A helical surface that mixes nonpolar side chains with charged ones poses a double problem: a binder must cover the former without leaving the latter short of water or hydrogen-bond partners. Here the surface belonged to a bacterial protein annotated with membrane fusogenic activity, and the binder was a nanobody. All structures and outcomes below were computed, not measured.

Target: MASVAEFIELRESIEALAGQITLSVKNKAVQDSKDRLEEANRKLETLKSMVASDVQVIVADRLSRQLTGLSAKVETMAAKKPARKTAAKKKEPGATG

Starting nanobody, numbered sequentially: QVQLQESGGGLVQAGGSLRLSCAASGSISSSDYMGWYRQAPGKQREFVAISSAGFTLYAGSVKGRFTISRDNAKNTVYLQMNSLEPEDTAVYYCNVIDDDDSYWGQGTQVTVSA

Predicted complex (target, then binder):
């Protein structure tokens, strides 16, 4: 039986991953962004399976929408080709703020 | 402010189907949540299914057997319950969540006999 504490821990973990994905997209780190998004989506599925209250429904919906938005940003970033193959990793403005 | 009227409960044999309906009075936006919880005797109320624009969620125990749908023109949510099992026996409560509050119906009894 899942507890409210377990739900909260998962929510916080997903929120931390969402922040990390946001930074990874700004840094144009394609594989790191994809890896963190996959982990966040796995945790979201576990969190959805634990929903037992109205508050938890709202949280699951909010996190779902947040990760869908991040997924779109990761896809857009991953579709762009680097302008220079040999250049060191550059920090460019690429994410919306 | 929102009043809920459930219908469609009853007695059915295992393997059978029922369709629950819940009509809401008042203003309900497509972004508000409409759904179902249930409570069996001696157990805590448990989540069954909920629907909002762009978001639908089912409890694992009913996924694949139950389908939630809405008629926004009628402010009505439906729960189609197929492949019913005795463990589905409960009072089913309609639930609406808007920006400010959560509303509950009076419940409709569903009894699934072996």
């Amino acid at each position: 039986m899942a507890s409210v504490a377990e739900f909260i821990e998962l929510r916080e973990s997903i929120e931390a991953l969402a922040g990390q994905i946001t930074l990874s997209v700004k840094n144009k780190a394609v594989q790191d962004s994809k890896d963190r998004l996959e982990e966040a989506n796995r945790k979201l599925e576990t969190l959805k399976s634990m929903v037992a209250s109205d508050v938890q429904v709202i949280v699951a919906d909010r996190l779902s929408r947040q990760l869908t938005g991040l997924s779109a940003k990761v896809e857009t970033m991953a579709a762009k080709k680097p302008a220079r193959k040999t250049a060191a990793k550059k920090k460019e403005p690429g994410a919306t703020g | 402010q929102v009043q809920l009227q459930e219908s469609g409960g009853g007695l059915v044999q295992a393997g059978g189907s029922l369709r629950l309906s819940c009509a809401a009075s008042g203003s309900i936006s497509s972004s508000d949540y409409m759904g179902w919880y249930r409570q069996a005797p001696g157990k805590q109320r448990e989540f069954v299914a909920i629907s909002s624009a762009g978001f639908t969620l089912y409890a694992g125990s009913v996924k694949g057997r139950f389908t939630i749908s809405r008629d926004n023109a009628k402010n009505t949510v439906y729960l189609q319950m197929n492949s019913l099992e005795p463990e589905d026996t409960a009072v089913y409560y309609c639930n609406v969540i808007d920006d400010d509050d959560s509303y509950w119906g009076q419940g409709t009894q569903v009894t699934v006999s072996a």

The nanobody's Tyr33, Phe47, Ile50, Phe55 and Leu57 covered a patch including target Val51, Val57, Ile58 and Ala60. Its Tyr37, Asn95 and Ser102 hydrogen-bonded to target Asp54.

The first trial changed Tyr33 to Arg, Phe55 to Leu and Ser102 to His. Tyr33 had covered target Val57 and Ile58 and hydrogen-bonded to Asp61, Phe55 had rested on target Ala60, Asp61 and Ser64, and Ser102 had engaged target Asp54. These replacements were predicted to hinder binding severely. No reliable complex emerged, possibly because two broad aromatic surfaces were gone.

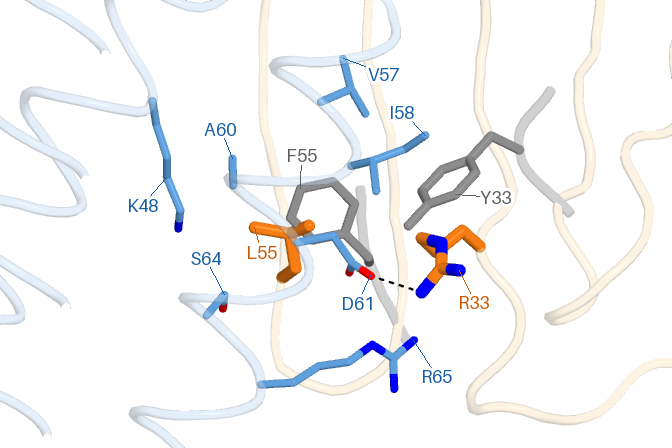
Phe55 to Leu and Tyr33 to Arg, old side chains gray and new orange, with target residues including Val57 and Asp61 in blue. Each close-up shows one of several predicted models, with close polar atoms joined by dashes; some don't hold up in repeat predictions, and the text doesn't count them.

Trial 2 changed Tyr33 to Ile, Leu57 to Glu and Asn95 to His. Their target partners had included Val57 for the tyrosine, Lys48 and Val51 for the leucine, and Asp54 for the asparagine. The variant was dropped, with far worse predicted binding. Its placement was uncertain, and no single replacement could be blamed.

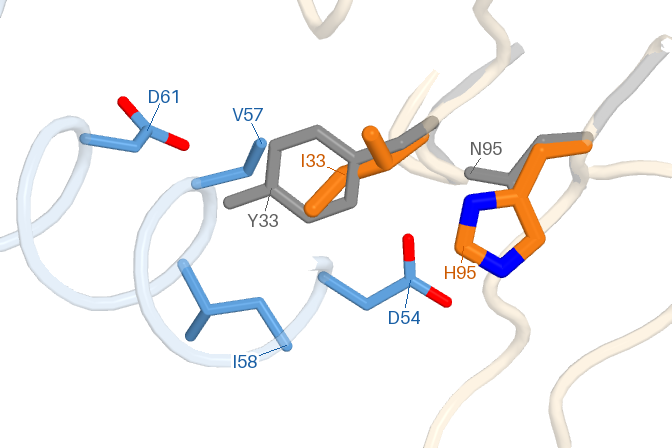
Tyr33 to Ile and Asn95 to His, overlaid on the earlier pose near target Asp54 and Asp61.

Trial 3 combined Tyr33 to Ile, over target Val57, with Asn95 to Tyr and Ser102 to Thr, both at target Asp54. Were these made, binding would be expected to suffer greatly. No dependable arrangement was found; larger side chains may have crowded the carboxylate, while isoleucine could not supply tyrosine's hydrogen bond.

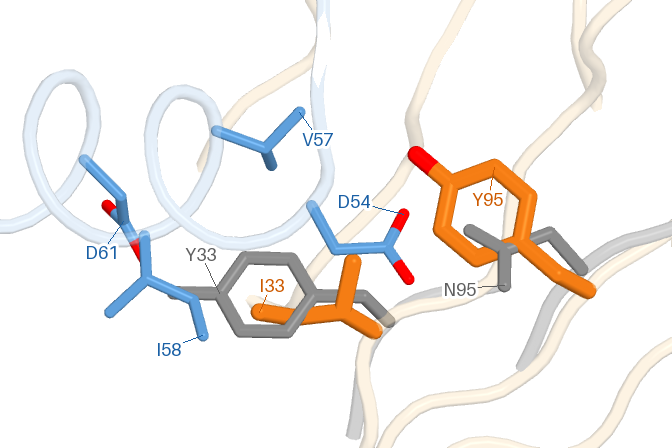
Tyr33 to Ile and Asn95 to Tyr, overlaid on the earlier pose near target Asp54 and Val57.

Trial 4 changed Ser52 to Arg, Ala53 to Ile and Asp100 to Glu. Ser52 had grazed target Arg65, the Ala53 backbone had hydrogen-bonded to it, and Asp100 had no steady partner. The set helped predicted binding and became the incumbent, the best design so far. Arg52 formed a salt bridge with target Asp61, though close to the like charge of target Arg65. Ile53 kept the backbone bond, while Tyr37 lost a bond to target Asp54. The credit could not be apportioned.

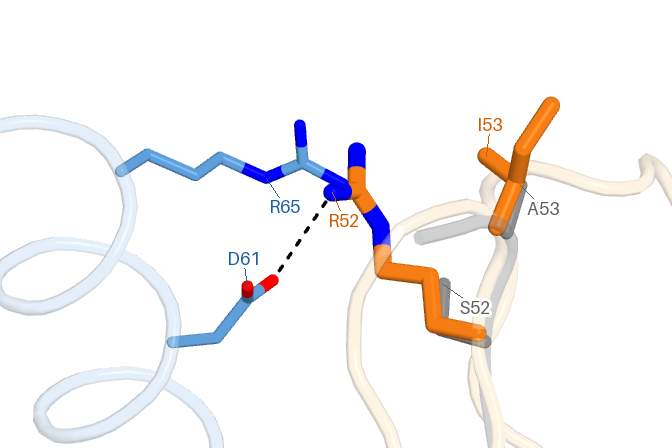
Ser52 to Arg and Ala53 to Ile beside target Asp61 and Arg65.

Trial 5 returned Arg52, the partner of target Asp61, to Ser and changed Thr56, which had no lasting contact, to Ile. This variant was kept as the incumbent, being predicted to bind better. Ser52 only brushed target Arg65 and Ile56 found no steady partner. Tyr37 and Asn95 gained bonds to target Asp54, while Ile97 lost contact with target Ile58. The salt bridge was apparently dispensable, perhaps outweighed by these hydrogen bonds.

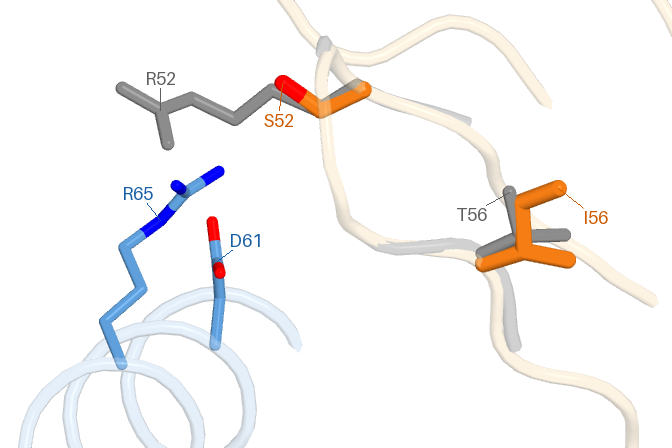
Arg52 to Ser and Thr56 to Ile, with target Asp61 and Arg65.

Trial 6 changed Ile53 to Asn, Leu57 to Ile and Ile97 to Trp. The old residues had met target Arg65, the Lys48 and Val51 pair, and Asp54, respectively. With these replacements, modelled binding was badly compromised. Those contacts survived and Trp97 also reached target Val57 and Ile58, but framework Tyr37 and Phe47 lost contacts along target Ala52 to Asp54. The bulky indole or the reshaped residue 57 may have shifted the nanobody.

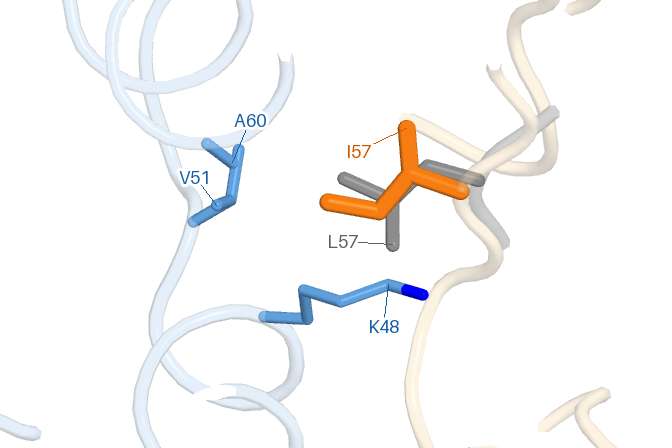
Leu57 to Ile beside target Lys48, Val51 and Ala60.

Trial 7 changed Tyr33 to Gln and Ile50 to Phe, both previously against target Val57, and Ile53 to Arg, at the backbone bond to target Arg65. Together they greatly hindered predicted binding. Gln33 still bonded to target Asp61 but lost the ring's packing, and Arg53 approached the like charge of target Arg65. Phe50 reached target Asp61 and binder Asp32 paired with target Arg65, yet Tyr37, Asn95 and Ile97 lost contacts with target Asp54. The new interactions seemingly could not repay the losses.

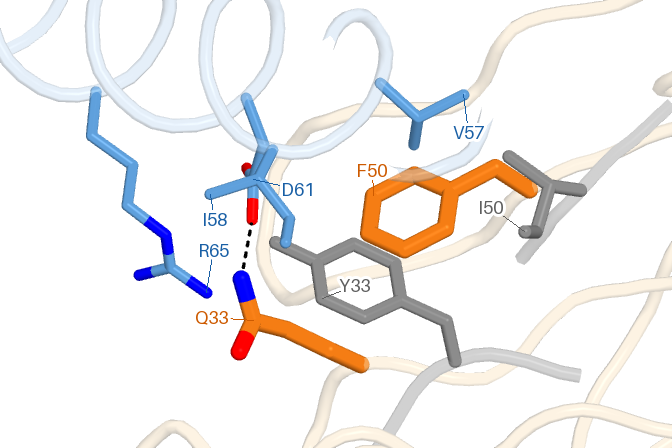
Tyr33 to Gln and Ile50 to Phe near target Val57, Ile58 and Asp61.

Trial 8 changed only Leu57, which lay against target Lys48 and Val51, to Val. The variant was discarded as a far weaker predicted binder. It could not be placed reliably, suggesting that hydrophobicity without leucine's reach and shape was insufficient.

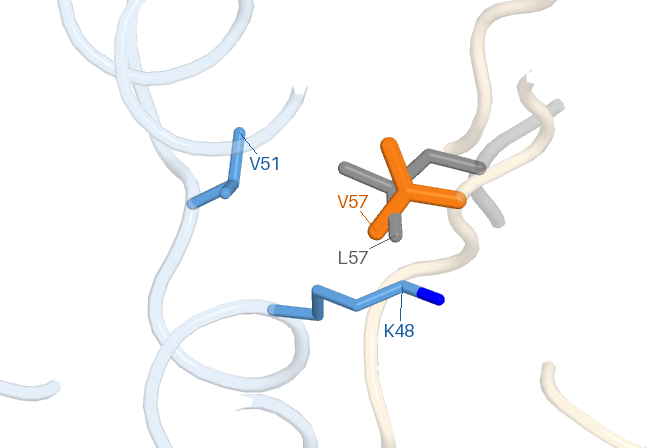
Leu57 to Val beside target Lys48 and Val51.

Trial 9 changed Ile50 to Leu, Ile53 to Met and Phe55 to Ile, where contacts had included target Val57, Arg65 and Ala60, respectively. If these were made, binding would be expected to weaken sharply. No convincing complex formed although all three stayed nonpolar, which suggested a need for particular shapes.

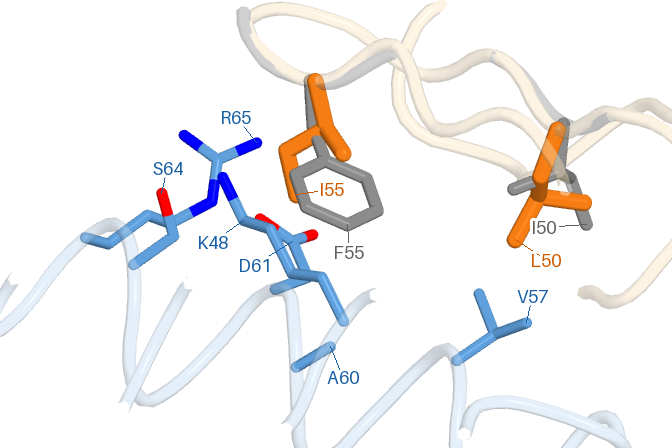
Phe55 to Ile and Ile50 to Leu, overlaid on the earlier pose near target Val57, Ala60 and Ser64.

Trial 10 changed Ile50 to Thr, Phe55 to Val and Leu57 to Gln, side chains that had covered target Val57, Ala60 and Val51. The combination was computed to hinder binding severely. Its position was unresolved, plausibly because smaller or more polar groups covered the patch poorly.

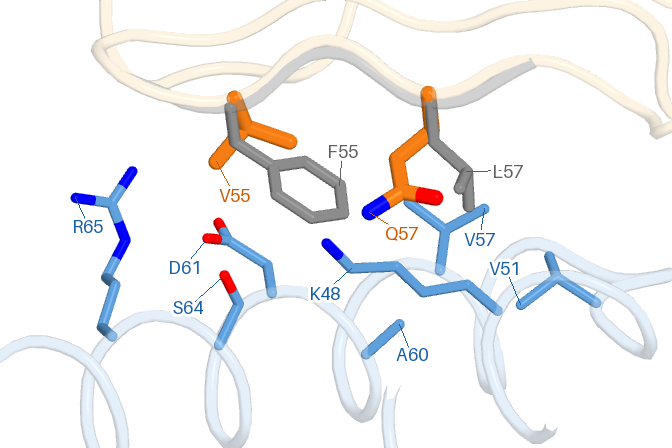
Phe55 to Val and Leu57 to Gln, overlaid on the earlier pose near target Lys48, Val51 and Ala60.

Trial 11 paired Leu57 to Ile, at target Lys48 and Val51, with Ser102 to Lys, at a hydrogen bond to target Asp54. The variant was set aside, its predicted binding far poorer. Ile57 kept both neighbours, but Lys102 merely leaned on target Asp54 without a salt bridge, and Asn95 lost its bond there. Opposite charge apparently did not ensure suitable geometry, though either replacement could have caused the decline.

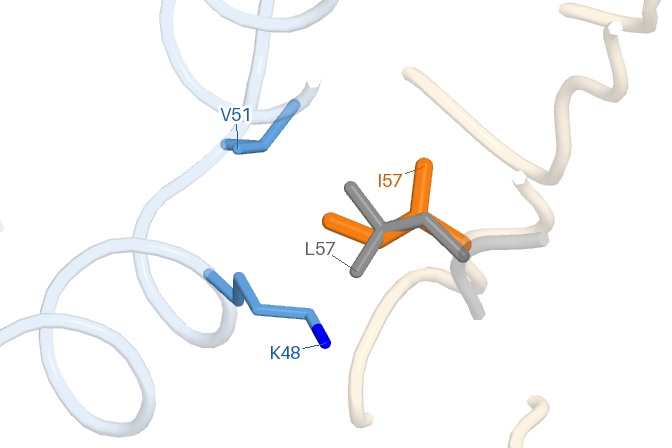
Leu57 to Ile with target Lys48 and Val51.

Trial 12 changed Leu57 to Arg, again at target Lys48 and Val51. With this replacement alone, binding would be expected to fall steeply. No trustworthy pose remained; a cation probably suited neither the nearby lysine nor the nonpolar valine.

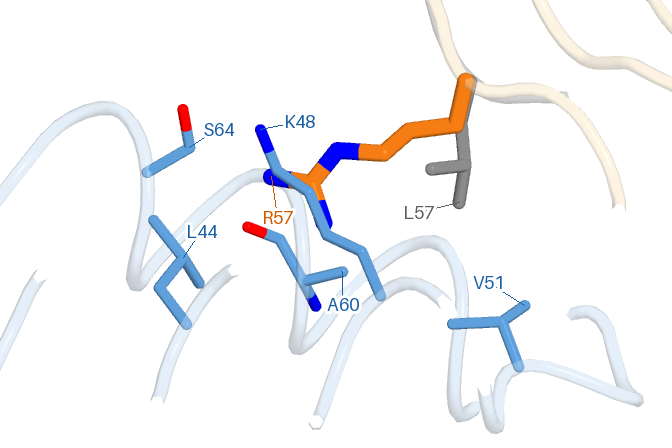
Leu57 to Arg, overlaid on the earlier pose near target Leu44, Lys48 and Val51.

Trial 13 changed Leu57 to Asp, facing the same target pair. The replacement strongly hindered predicted binding. The complex was undefined despite a charge complementary to target Lys48, implying that nonpolar fit mattered more here than ion pairing.

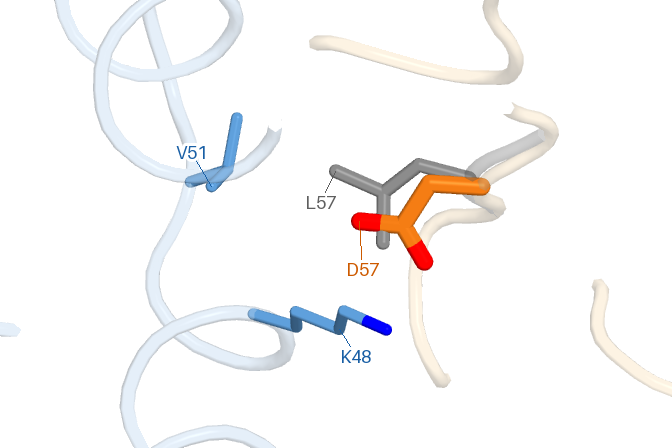
Leu57 to Asp, overlaid on the earlier pose near target Lys48 and Val51.

Trial 14 combined Ser52 to Arg, at the edge of target Arg65, with Leu57 to Val, at target Lys48 and Val51. The variant was dropped for much weaker modelled binding. Arg52 bridged to target Asp61 near the like-charged Arg65, and Val57 retained both neighbours, but Asn95 lost its bond to target Asp54. Touching the same residues evidently did not mean fitting them equally well.

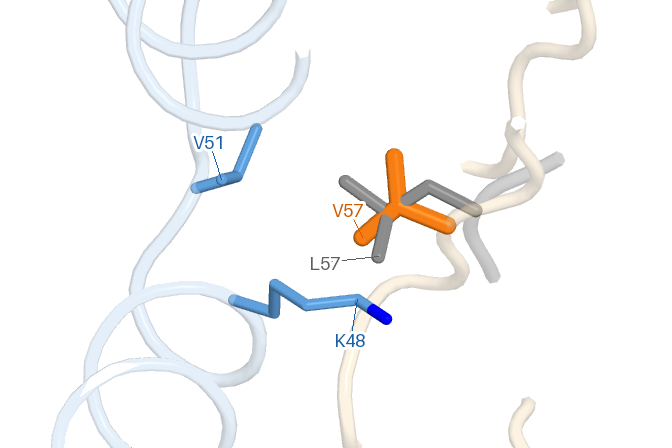
Leu57 to Val with target Lys48 and Val51.

Trial 15 changed Ser52 to Asp and Ser102 to Gly; these serines had skimmed target Arg65 and bonded to target Asp54, respectively. Were both made, binding would be expected to deteriorate greatly. No clear docking emerged. Glycine removed a hydrogen-bond donor, and the new carboxylate may have repelled target Asp61.

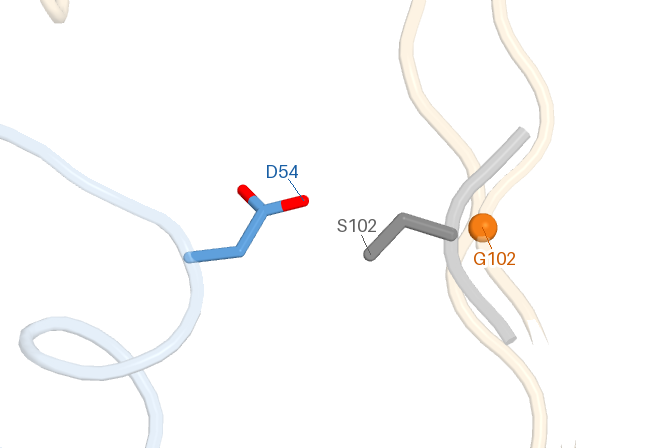
Ser102 to Gly, overlaid on the earlier pose beside target Asp54.

Trial 16 changed Asp98, a CDR3 residue without steady target contact, to Lys. This helped predicted binding, and the variant became the incumbent. Lys98 also lacked a stable partner, but Ile97 now reached target Val57 and Ile58, and Glu100 met target Ile58. The charge reversal may have resettled the acidic loop or eased its approach to the target's carboxylates.

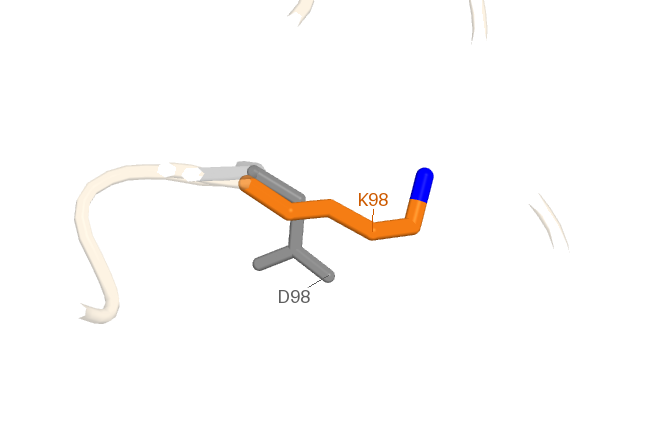
Asp98 to Lys, with no target residue close enough to be drawn.

That incumbent was the best design overall, carrying Ala53 to Ile, Thr56 to Ile, Asp98 to Lys and Asp100 to Glu. Its interface was modelled with confidence, and its predicted binding far surpassed that of the start.

Final nanobody: QVQLQESGGGLVQAGGSLRLSCAASGSISSSDYMGWYRQAPGKQREFVAISSIGFILYAGSVKGRFTISRDNAKNTVYLQMNSLEPEDTAVYYCNVIKDEDSYWGQGTQVTVSA

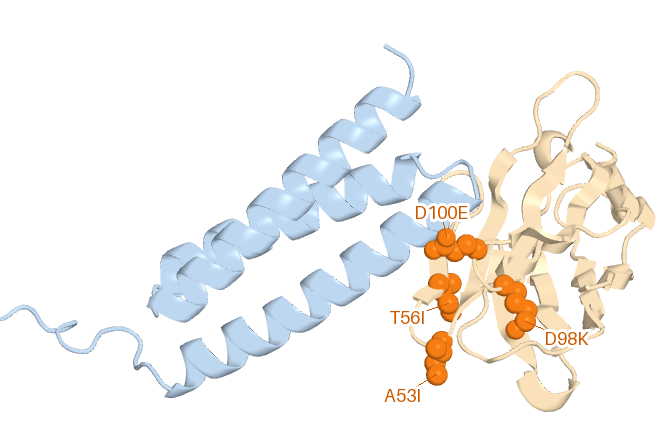
The final complex, target pale blue and binder pale orange, with side chains that differ from the start as orange spheres.

The predictions favored a binder with aromatic Tyr33, Phe47 and Phe55 and aliphatic Ile50 over the nonpolar patch, and a backbone bond from residue 53 to target Arg65. Target Asp54 was best served by the neutral donors Tyr37, Asn95 and Ser102, with Ile97 alongside. The clearest individual preference was for leucine at binder position 57, where shortening or either charge was costly; evidence at other contact positions came from combined replacements or contacts alone. The retained gains came with changes to peripheral side chains, including a less acidic CDR3. The predictions argued against removing the aromatic rings, disturbing the donors around target Asp54, or trading close packing for a salt bridge.